# Mutating a minibinder against spermine/spermidine acetyltransferase

The starting design is a 94-residue minibinder that lays its β-strands across a largely helical patch of a bacterial spermine/spermidine acetyltransferase.

Target sequence: MVELRKINRDNYEECLNLHTTDTNVDFVDPVAWSLAEAWVLYDDSRPFAIYADNVMVGYVLMYIGENNPQIINFMIDSRFQKRGYGSAAARLCVEYLWKEYNASRISLPVNLENITAQKFWSNIGFEITDDMEDGYLYMRLYIPEKYV

Starting binder: SRAFELDRNFFAAFGFEREDDDELREYALLFSPMPPENDPDASRLELRAFLLWNEDGRARRREISLREAARIARDEIGLDLTFDSPTSFTVSPS

Co-folded model of the target and the binder:
């Protein structure tokens, strides 16, 4: 079972040791950078560790500021990829933003050159937009009804 | 004390708070191993330091010298840094 867990003194070092393959290194910030960002944006950031059956397999940072919910950093450790954990975690992130923050639109930045990530998020339901910034494009998911 | 050995996949970050203009603000001191600036194809890495902060809801960052990073660690965090090699350092309480 995949779940999102808070990061605390008991598990943060394990988060720092998460890593991706060499092909993804240029597209995904190291977890240390993301946690530093989460710390400085404290009120608006929501960092989580991703667990599968009590094993930490990944990390995500979500942003909820300025009525602009985003999934900013998302990674599954290379040891645990291609097991469906990424898809399950991505759907949990969408559900979290929808249930906890009433999101009707979720955005995420992805590197223009990272075609694999673009396909991954498209399969979740995100659509590519023409919004671009410094080598990144934004993808968006619209949630038609908050309720349900 | 604690020793840090950094590589391309392992960085060190230290969160701290500082009071500026009657507000408590969150900062982060981050150490990142990178190729030398004048030899980006080098297989060897060297330690570079960054300060991160919140500015009007946006995370900002600025590269700083190792000397300034050591001063911040001592003065704001209470940690003495000892740089053991181009990519390693030891942290001990001040």
């Amino acid at each position: 079972m995949v779940e999102l867990r808070k990061i605390n003194r008991d598990n943060y070092e394990e988060c720092l040791n998460l890593h991706t393959t060499d092909t993804n290194v240029d597209f995904v910030d190291p977890v240390a950078w993301s946690l530093a960002e989460a710390w400085v944006l404290y009120d608006d950031s929501r960092p989580f560790a991703i667990y599968a059956d009590n094993v930490m397999v990944g990390y995500v940072l979500m942003y909820i500021g300025e009525n602009n919910p985003q999934i900013i950093n998302f990674m599954i450790d290379s040891r645990f990829q291609k097991r469906g954990y990424g898809s399950a975690a991505a759907r949990l992130c969408v559900e979290y933003l929808w249930k906890e923050y009433n999101a009707s639109r979720i955005s995420l930045p992805v590197n223009l050159e990272n075609i694999t990530a673009q396909k991954f998020w498209s399969n979740i339901g995100f659509e590519i937009t023409d919004d671009m910034e410094d080598g990144y494009l934004y993808m968006r998911l619209y949630i038609p009804e908050k309720y349900v | 004390s604690r020793a840090f050995e950094l590589d391309r996949n392992f960085f060190a970050a230290f969160g701290f708070e500082r009071e500026d203009d009657d507000e408590l603000r969150e900062y982060a001191l981050l150490f990142s191993p990178m190729p030398p600036e004048n030899d980006p194809d080098a297989s060897r890495l060297e330690l570079r330091a960054f300060l991160l902060w919140n500015e009007d809801g946006r995370a900002r960052r600025r590269e700083i010298s190792l000397r300034e990073a050591a001063r911040i660690a001592r003065d704001e965090i209470g940690l003495d840094l000892t740089f053991d090699s181009p990519t390693s350092f030891t942290v001990s309480p001040s």

The binder's L30, F50, L52 and R61 gather around target W33, while its F16 and Y27 make backbone hydrogen bonds to target W39. Binder R2 forms a salt bridge with target E13. Every structure and binding outcome here comes from computation, and none has been measured.

## The strands over target W33 to V40

What do F10R, F16W and A28S do together? Predicted binding stays about level, so the starting design is kept. Binder S28 adds a hydrogen bond to the backbone of target A36, and position 10 still only grazes the target. W16 preserves the hydrogen bond to target W39, a backbone contact that need not depend on the side chain.

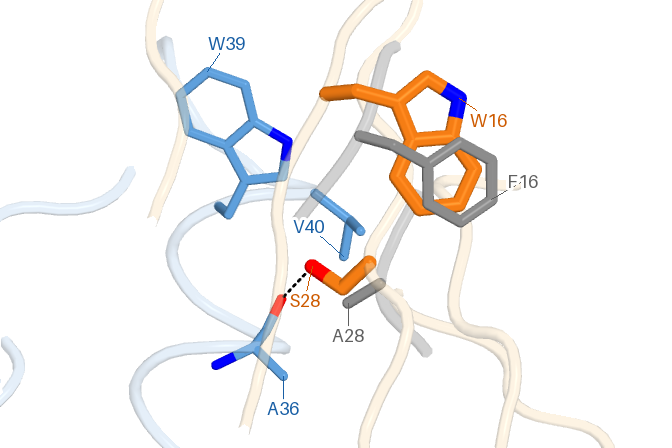
A28S and F16W beside target A36, W39 and V40, with old side chains gray, new ones orange and target residues blue. In every panel, a dashed line is a polar contact in that particular model; the text goes by what most predictions agree on, which may be fewer bonds.

How does a design with G15Q and L30F fare? It underperforms in silico and cannot be placed reliably. Binder L30 rests on target W33 in the starting design, and G15 skims target W39. Both replacements are larger, so crowding at either site is plausible.

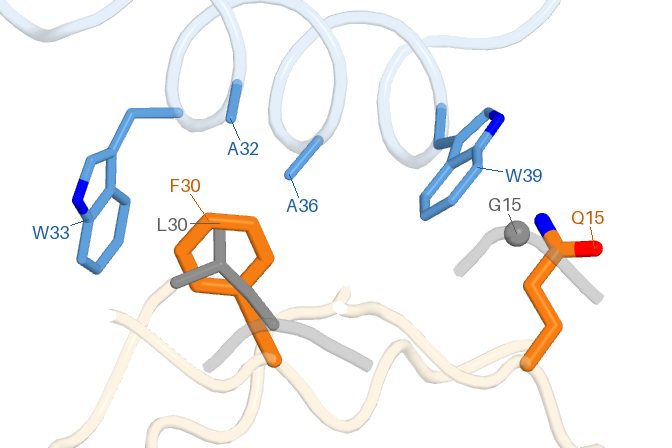
L30F and G15Q near target A32, W33, A36 and W39.

What about L52A with N54E? The pair is predicted to weaken binding and leaves the pose uncertain. Alanine lacks the reach of binder L52 toward target W33 and A36, and glutamate cannot donate a hydrogen bond as N54 can to the backbone of target V40. Either could be responsible.

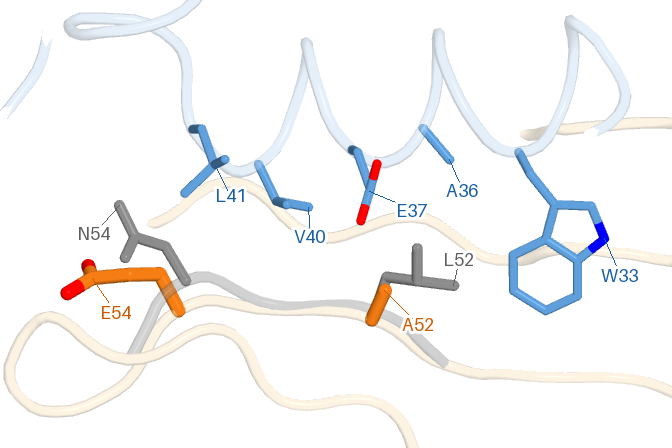
N54E and L52A, laid onto the earlier pose, with target W33, A36, E37, V40 and L41.

## Around target W39 and Y42, and the neighbouring loops

What happens when E26R reverses a charge? The result is a large predicted gain, and this becomes the best design so far. Like the glutamate, binder R26 lies against target W39 and Y42, though it gives up V40, and binder N54 now meets target L41. Arginine may suit the aromatic rings and the nearby acidic target D43 better, although no salt bridge to D43 appears.

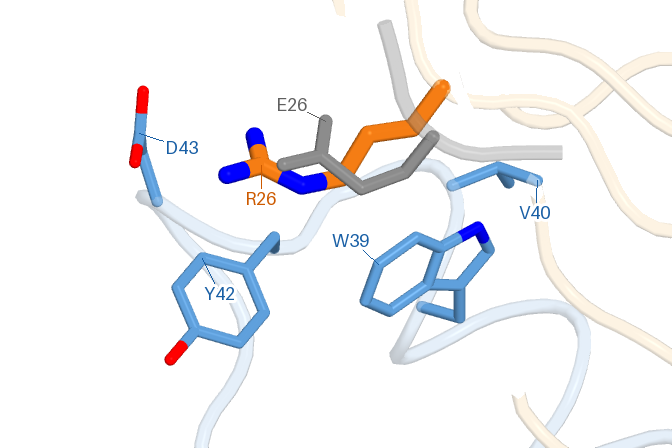
E26R with target W39, V40, Y42 and D43.

How do L6F and R26D compare with that design? They bring a large predicted loss, with no dependable pose. Short, acidic aspartate seems a poor substitute for arginine against target W39 and Y42. Phenylalanine could also disturb the fit of binder L6 among target Y12, L16 and L35.

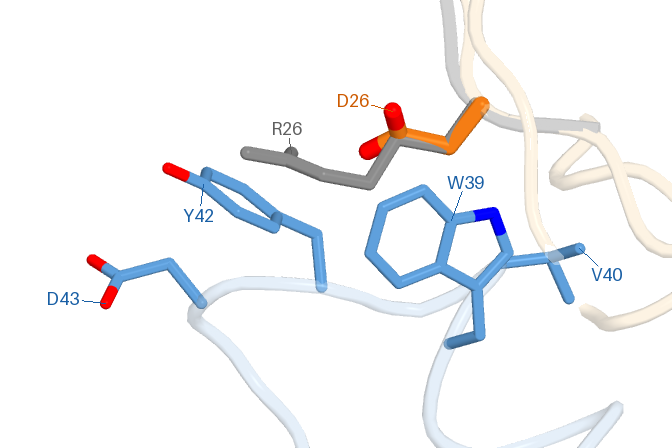
R26D beside target W39, V40, Y42 and D43.

And if R26D is paired with F11Y? Predicted binding weakens sharply, and the binder's placement is again unclear. Tyrosine adds a hydroxyl where binder F11 touches target P30, A32 and W33. Suspicion falls on R26D, shared with the previous design, but neither design isolates it.

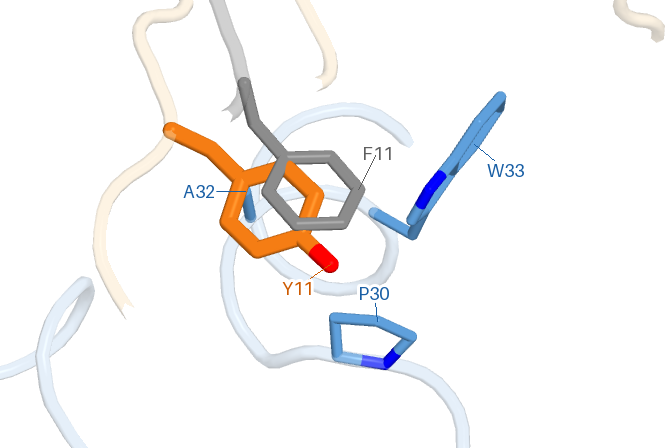
F11Y next to target P30, A32 and W33.

What comes of combining R26E, L52I and N54R? The modelled interface deteriorates. Binder R54 gains a salt bridge to target D44 and a hydrogen bond to Y63, while I52 keeps target W33 but trades A36 for V40. Binder E26 resumes its original contacts, and A59 leaves target L41. Losing R26 may outweigh the new polar contacts.

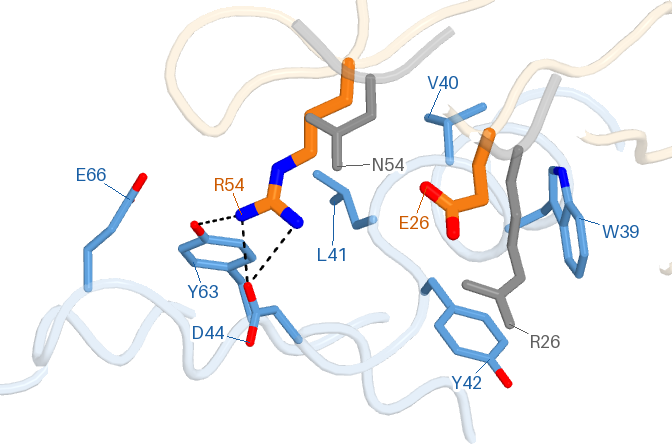
N54R and R26E among target W39, V40, L41, Y42, D44 and Y63.

Does E5I make a difference? Predicted binding is essentially unchanged, and the mutation is not kept. Both side chains only brush target Y12, which suggests that this binder position contributes little.

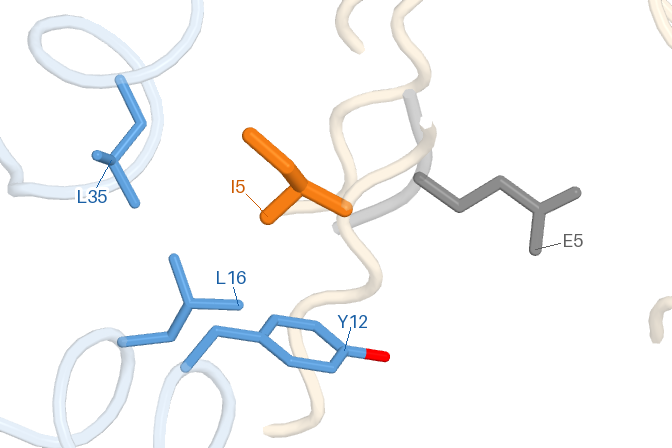
E5I near target Y12, L16 and L35.

What does R26S do by itself? It is predicted to weaken binding greatly, and no trustworthy pose emerges. Serine is probably too short to cover target W39 and Y42. The benefit of arginine therefore seems to go beyond removing the original negative charge.

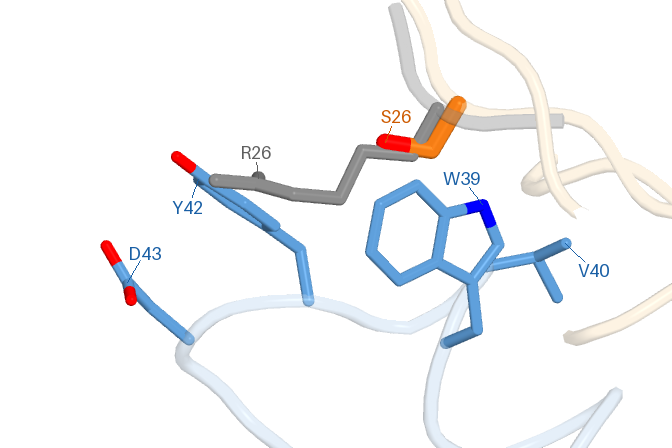
R26S with target W39, V40, Y42 and D43.

## The sheet facing target W33 to Y42

How does the design respond to L52W, W53V and N54V? It outperforms the best design so far in silico, and all three mutations are carried forward with R26. In a shifted pose, binder W52 reaches target E37 as well as W33 and A36, V54 touches target V40 as well as L41, and L30 picks up target A32. Binder position 53 stays marginal. A broad ring and a small nonpolar side chain plausibly cover this mostly hydrophobic surface better.

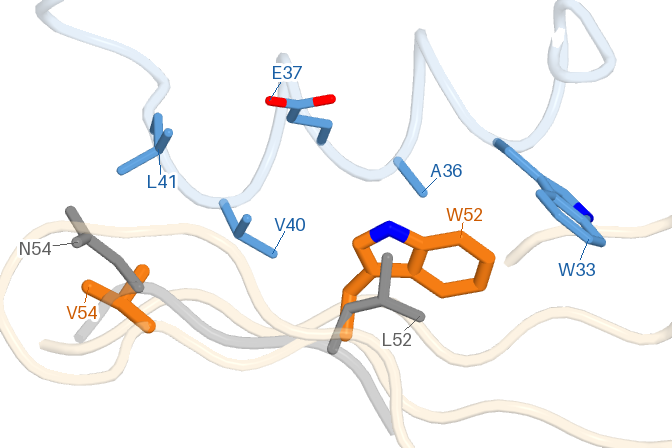
L52W and N54V against target W33, A36, E37, V40 and L41.

What if V53W alone restores the earlier tryptophan? That is a predicted loss, so valine stays. Either residue makes only glancing contact with target V40, and binder F50 even regains target W33. The contacts do not explain this result.

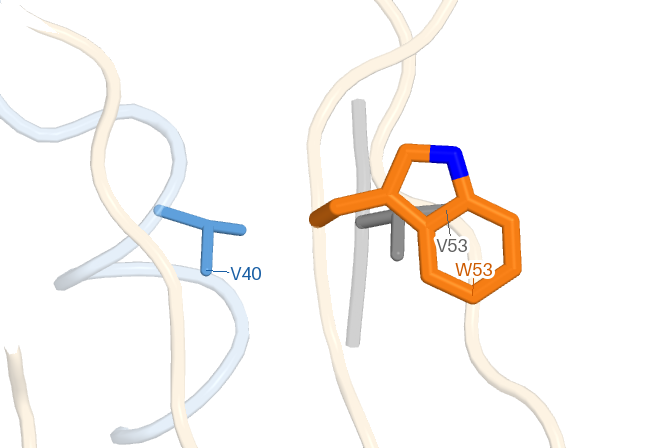
V53W beside target V40.

What is the effect of an aromatic ring, introduced by R26F? The design underperforms by a wide margin in silico, and its pose is unresolved. Binder R26 lies against target W39, V40 and Y42 in the best design so far. Hydrophobic bulk apparently cannot replace it, which points to arginine's length, flexibility or positive charge.

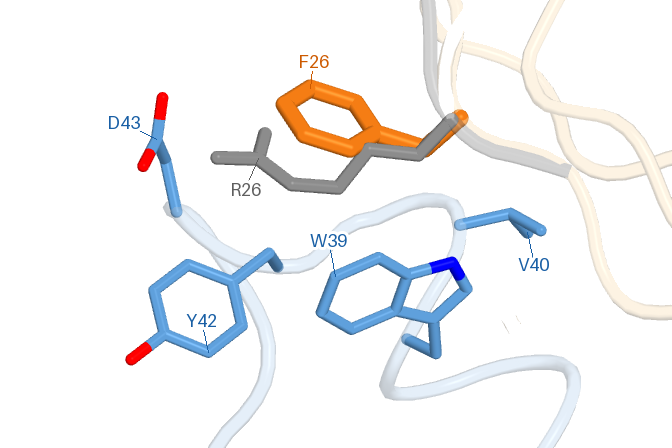
R26F, laid onto the earlier pose, with target W39, V40, Y42 and D43.

What follows when W52L and V54N restore two starting residues? Binding is predicted to weaken. Binder position 52 loses target W33, position 54 loses target V40, and binder F11 and L30 both come away from target A32. This supports W52 and V54 as a pair, without separating their contributions.

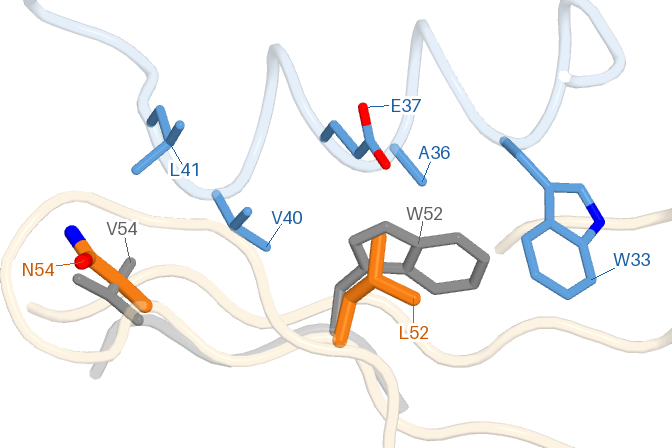
W52L and V54N with target W33, A36, E37, V40 and L41.

## The binder's first loop and adjoining strands

Where do F11G and V53W lead together? The modelled interface improves, and both mutations enter the best design so far. Glycine gives up the ring's packing against target P30 and A32, only skirting L16 and A32. Binder S32 now lies against target W33 and hydrogen-bonds to it, and F50 returns there too, while R26 loses target V40 and A59 loses target E37.

Since V53W alone is a predicted loss, F11G appears to drive the gain. A smaller, more flexible loop residue may let the sheet settle around target W33.

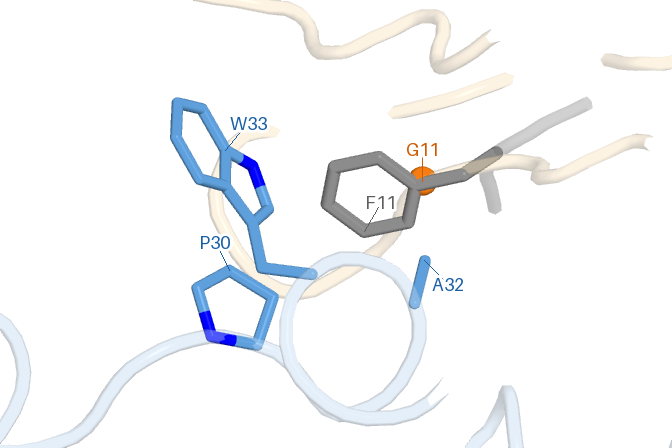
F11G near target P30, A32 and W33.

How do A13R, G15H and L30M perform? They produce a large predicted loss. Binder R13 finds target L35 and A36, H15 meets target W39, and M30 retains leucine's partners. However, the backbone hydrogen bonds from binder position 13 to target Y12 and from F16 to target W39 disappear. So do the hydrogen bond from binder S32 to target W33 and the contact of F10 with target N17. The bulkier side chains may hold the strand too far away for hydrogen bonding.

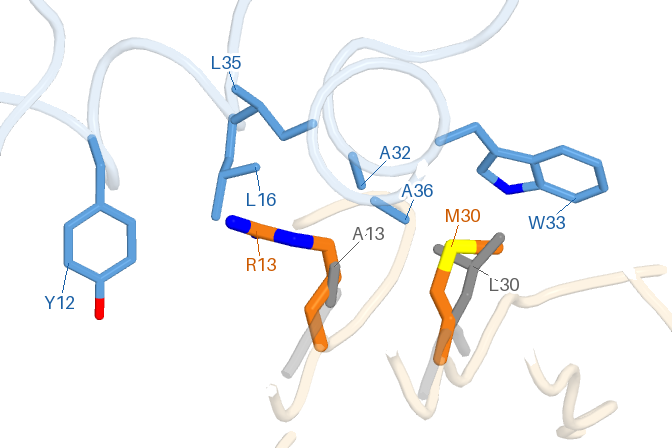
A13R and L30M among target Y12, L16, A32, W33, L35 and A36.

What do R8N and N9L change? This design underperforms in silico and is set aside. Binder N8 grazes target R9 and W39, where arginine has no stable partner. Position 9 moves from the fringe of target H19 and P30 onto target L35 and W39. As the pose shifts, the binder's first residues gain contacts, but its F10 loses target N17. Leucine may be drawing the loop into a less favorable arrangement.

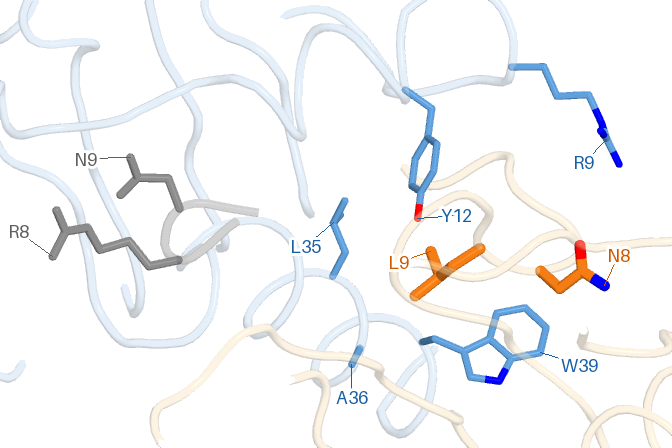
N9L and R8N, with the old binder laid onto the new pose, near target R9, Y12, L35, A36 and W39.

## The whole interface

The best design overall carries F11G, E26R, L52W and N54V, with position 53 back at its original tryptophan. It is predicted to bind far better than the starting design, and its interface is modelled with confidence.

Final binder: SRAFELDRNFGAAFGFEREDDDELRRYALLFSPMPPENDPDASRLELRAFLWWVEDGRARRREISLREAARIARDEIGLDLTFDSPTSFTVSPS

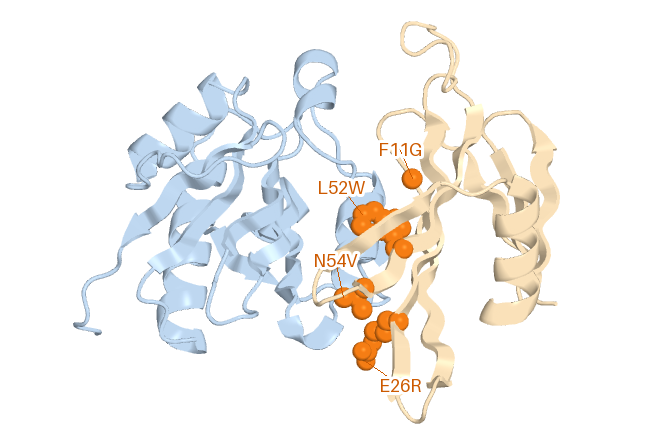
The final complex, with the target pale blue, the binder pale orange and side chains that differ from the start as orange spheres.

The predictions most clearly favor arginine at binder position 26, against target W39 and Y42. They also favor tryptophan at 52, over target W33, A36 and E37, paired with valine at 54 beside target L41. Glycine is preferred at binder position 11, with the binder's L30, S32, F50 and R61 surrounding target W33.

The modelled interface also rests on backbone hydrogen bonds from binder A13 to target Y12 and from binder F16 and Y27 to target W39, alongside salt bridges from binder R2 and R58 to target E13 and E133, respectively. The predictions disfavor acidic residues, serine or phenylalanine at binder position 26. Judging only from combined mutations, they also argue against enlarging binder positions 13 and 15 or shrinking 52, and against gaining side-chain contacts at the cost of backbone hydrogen bonds.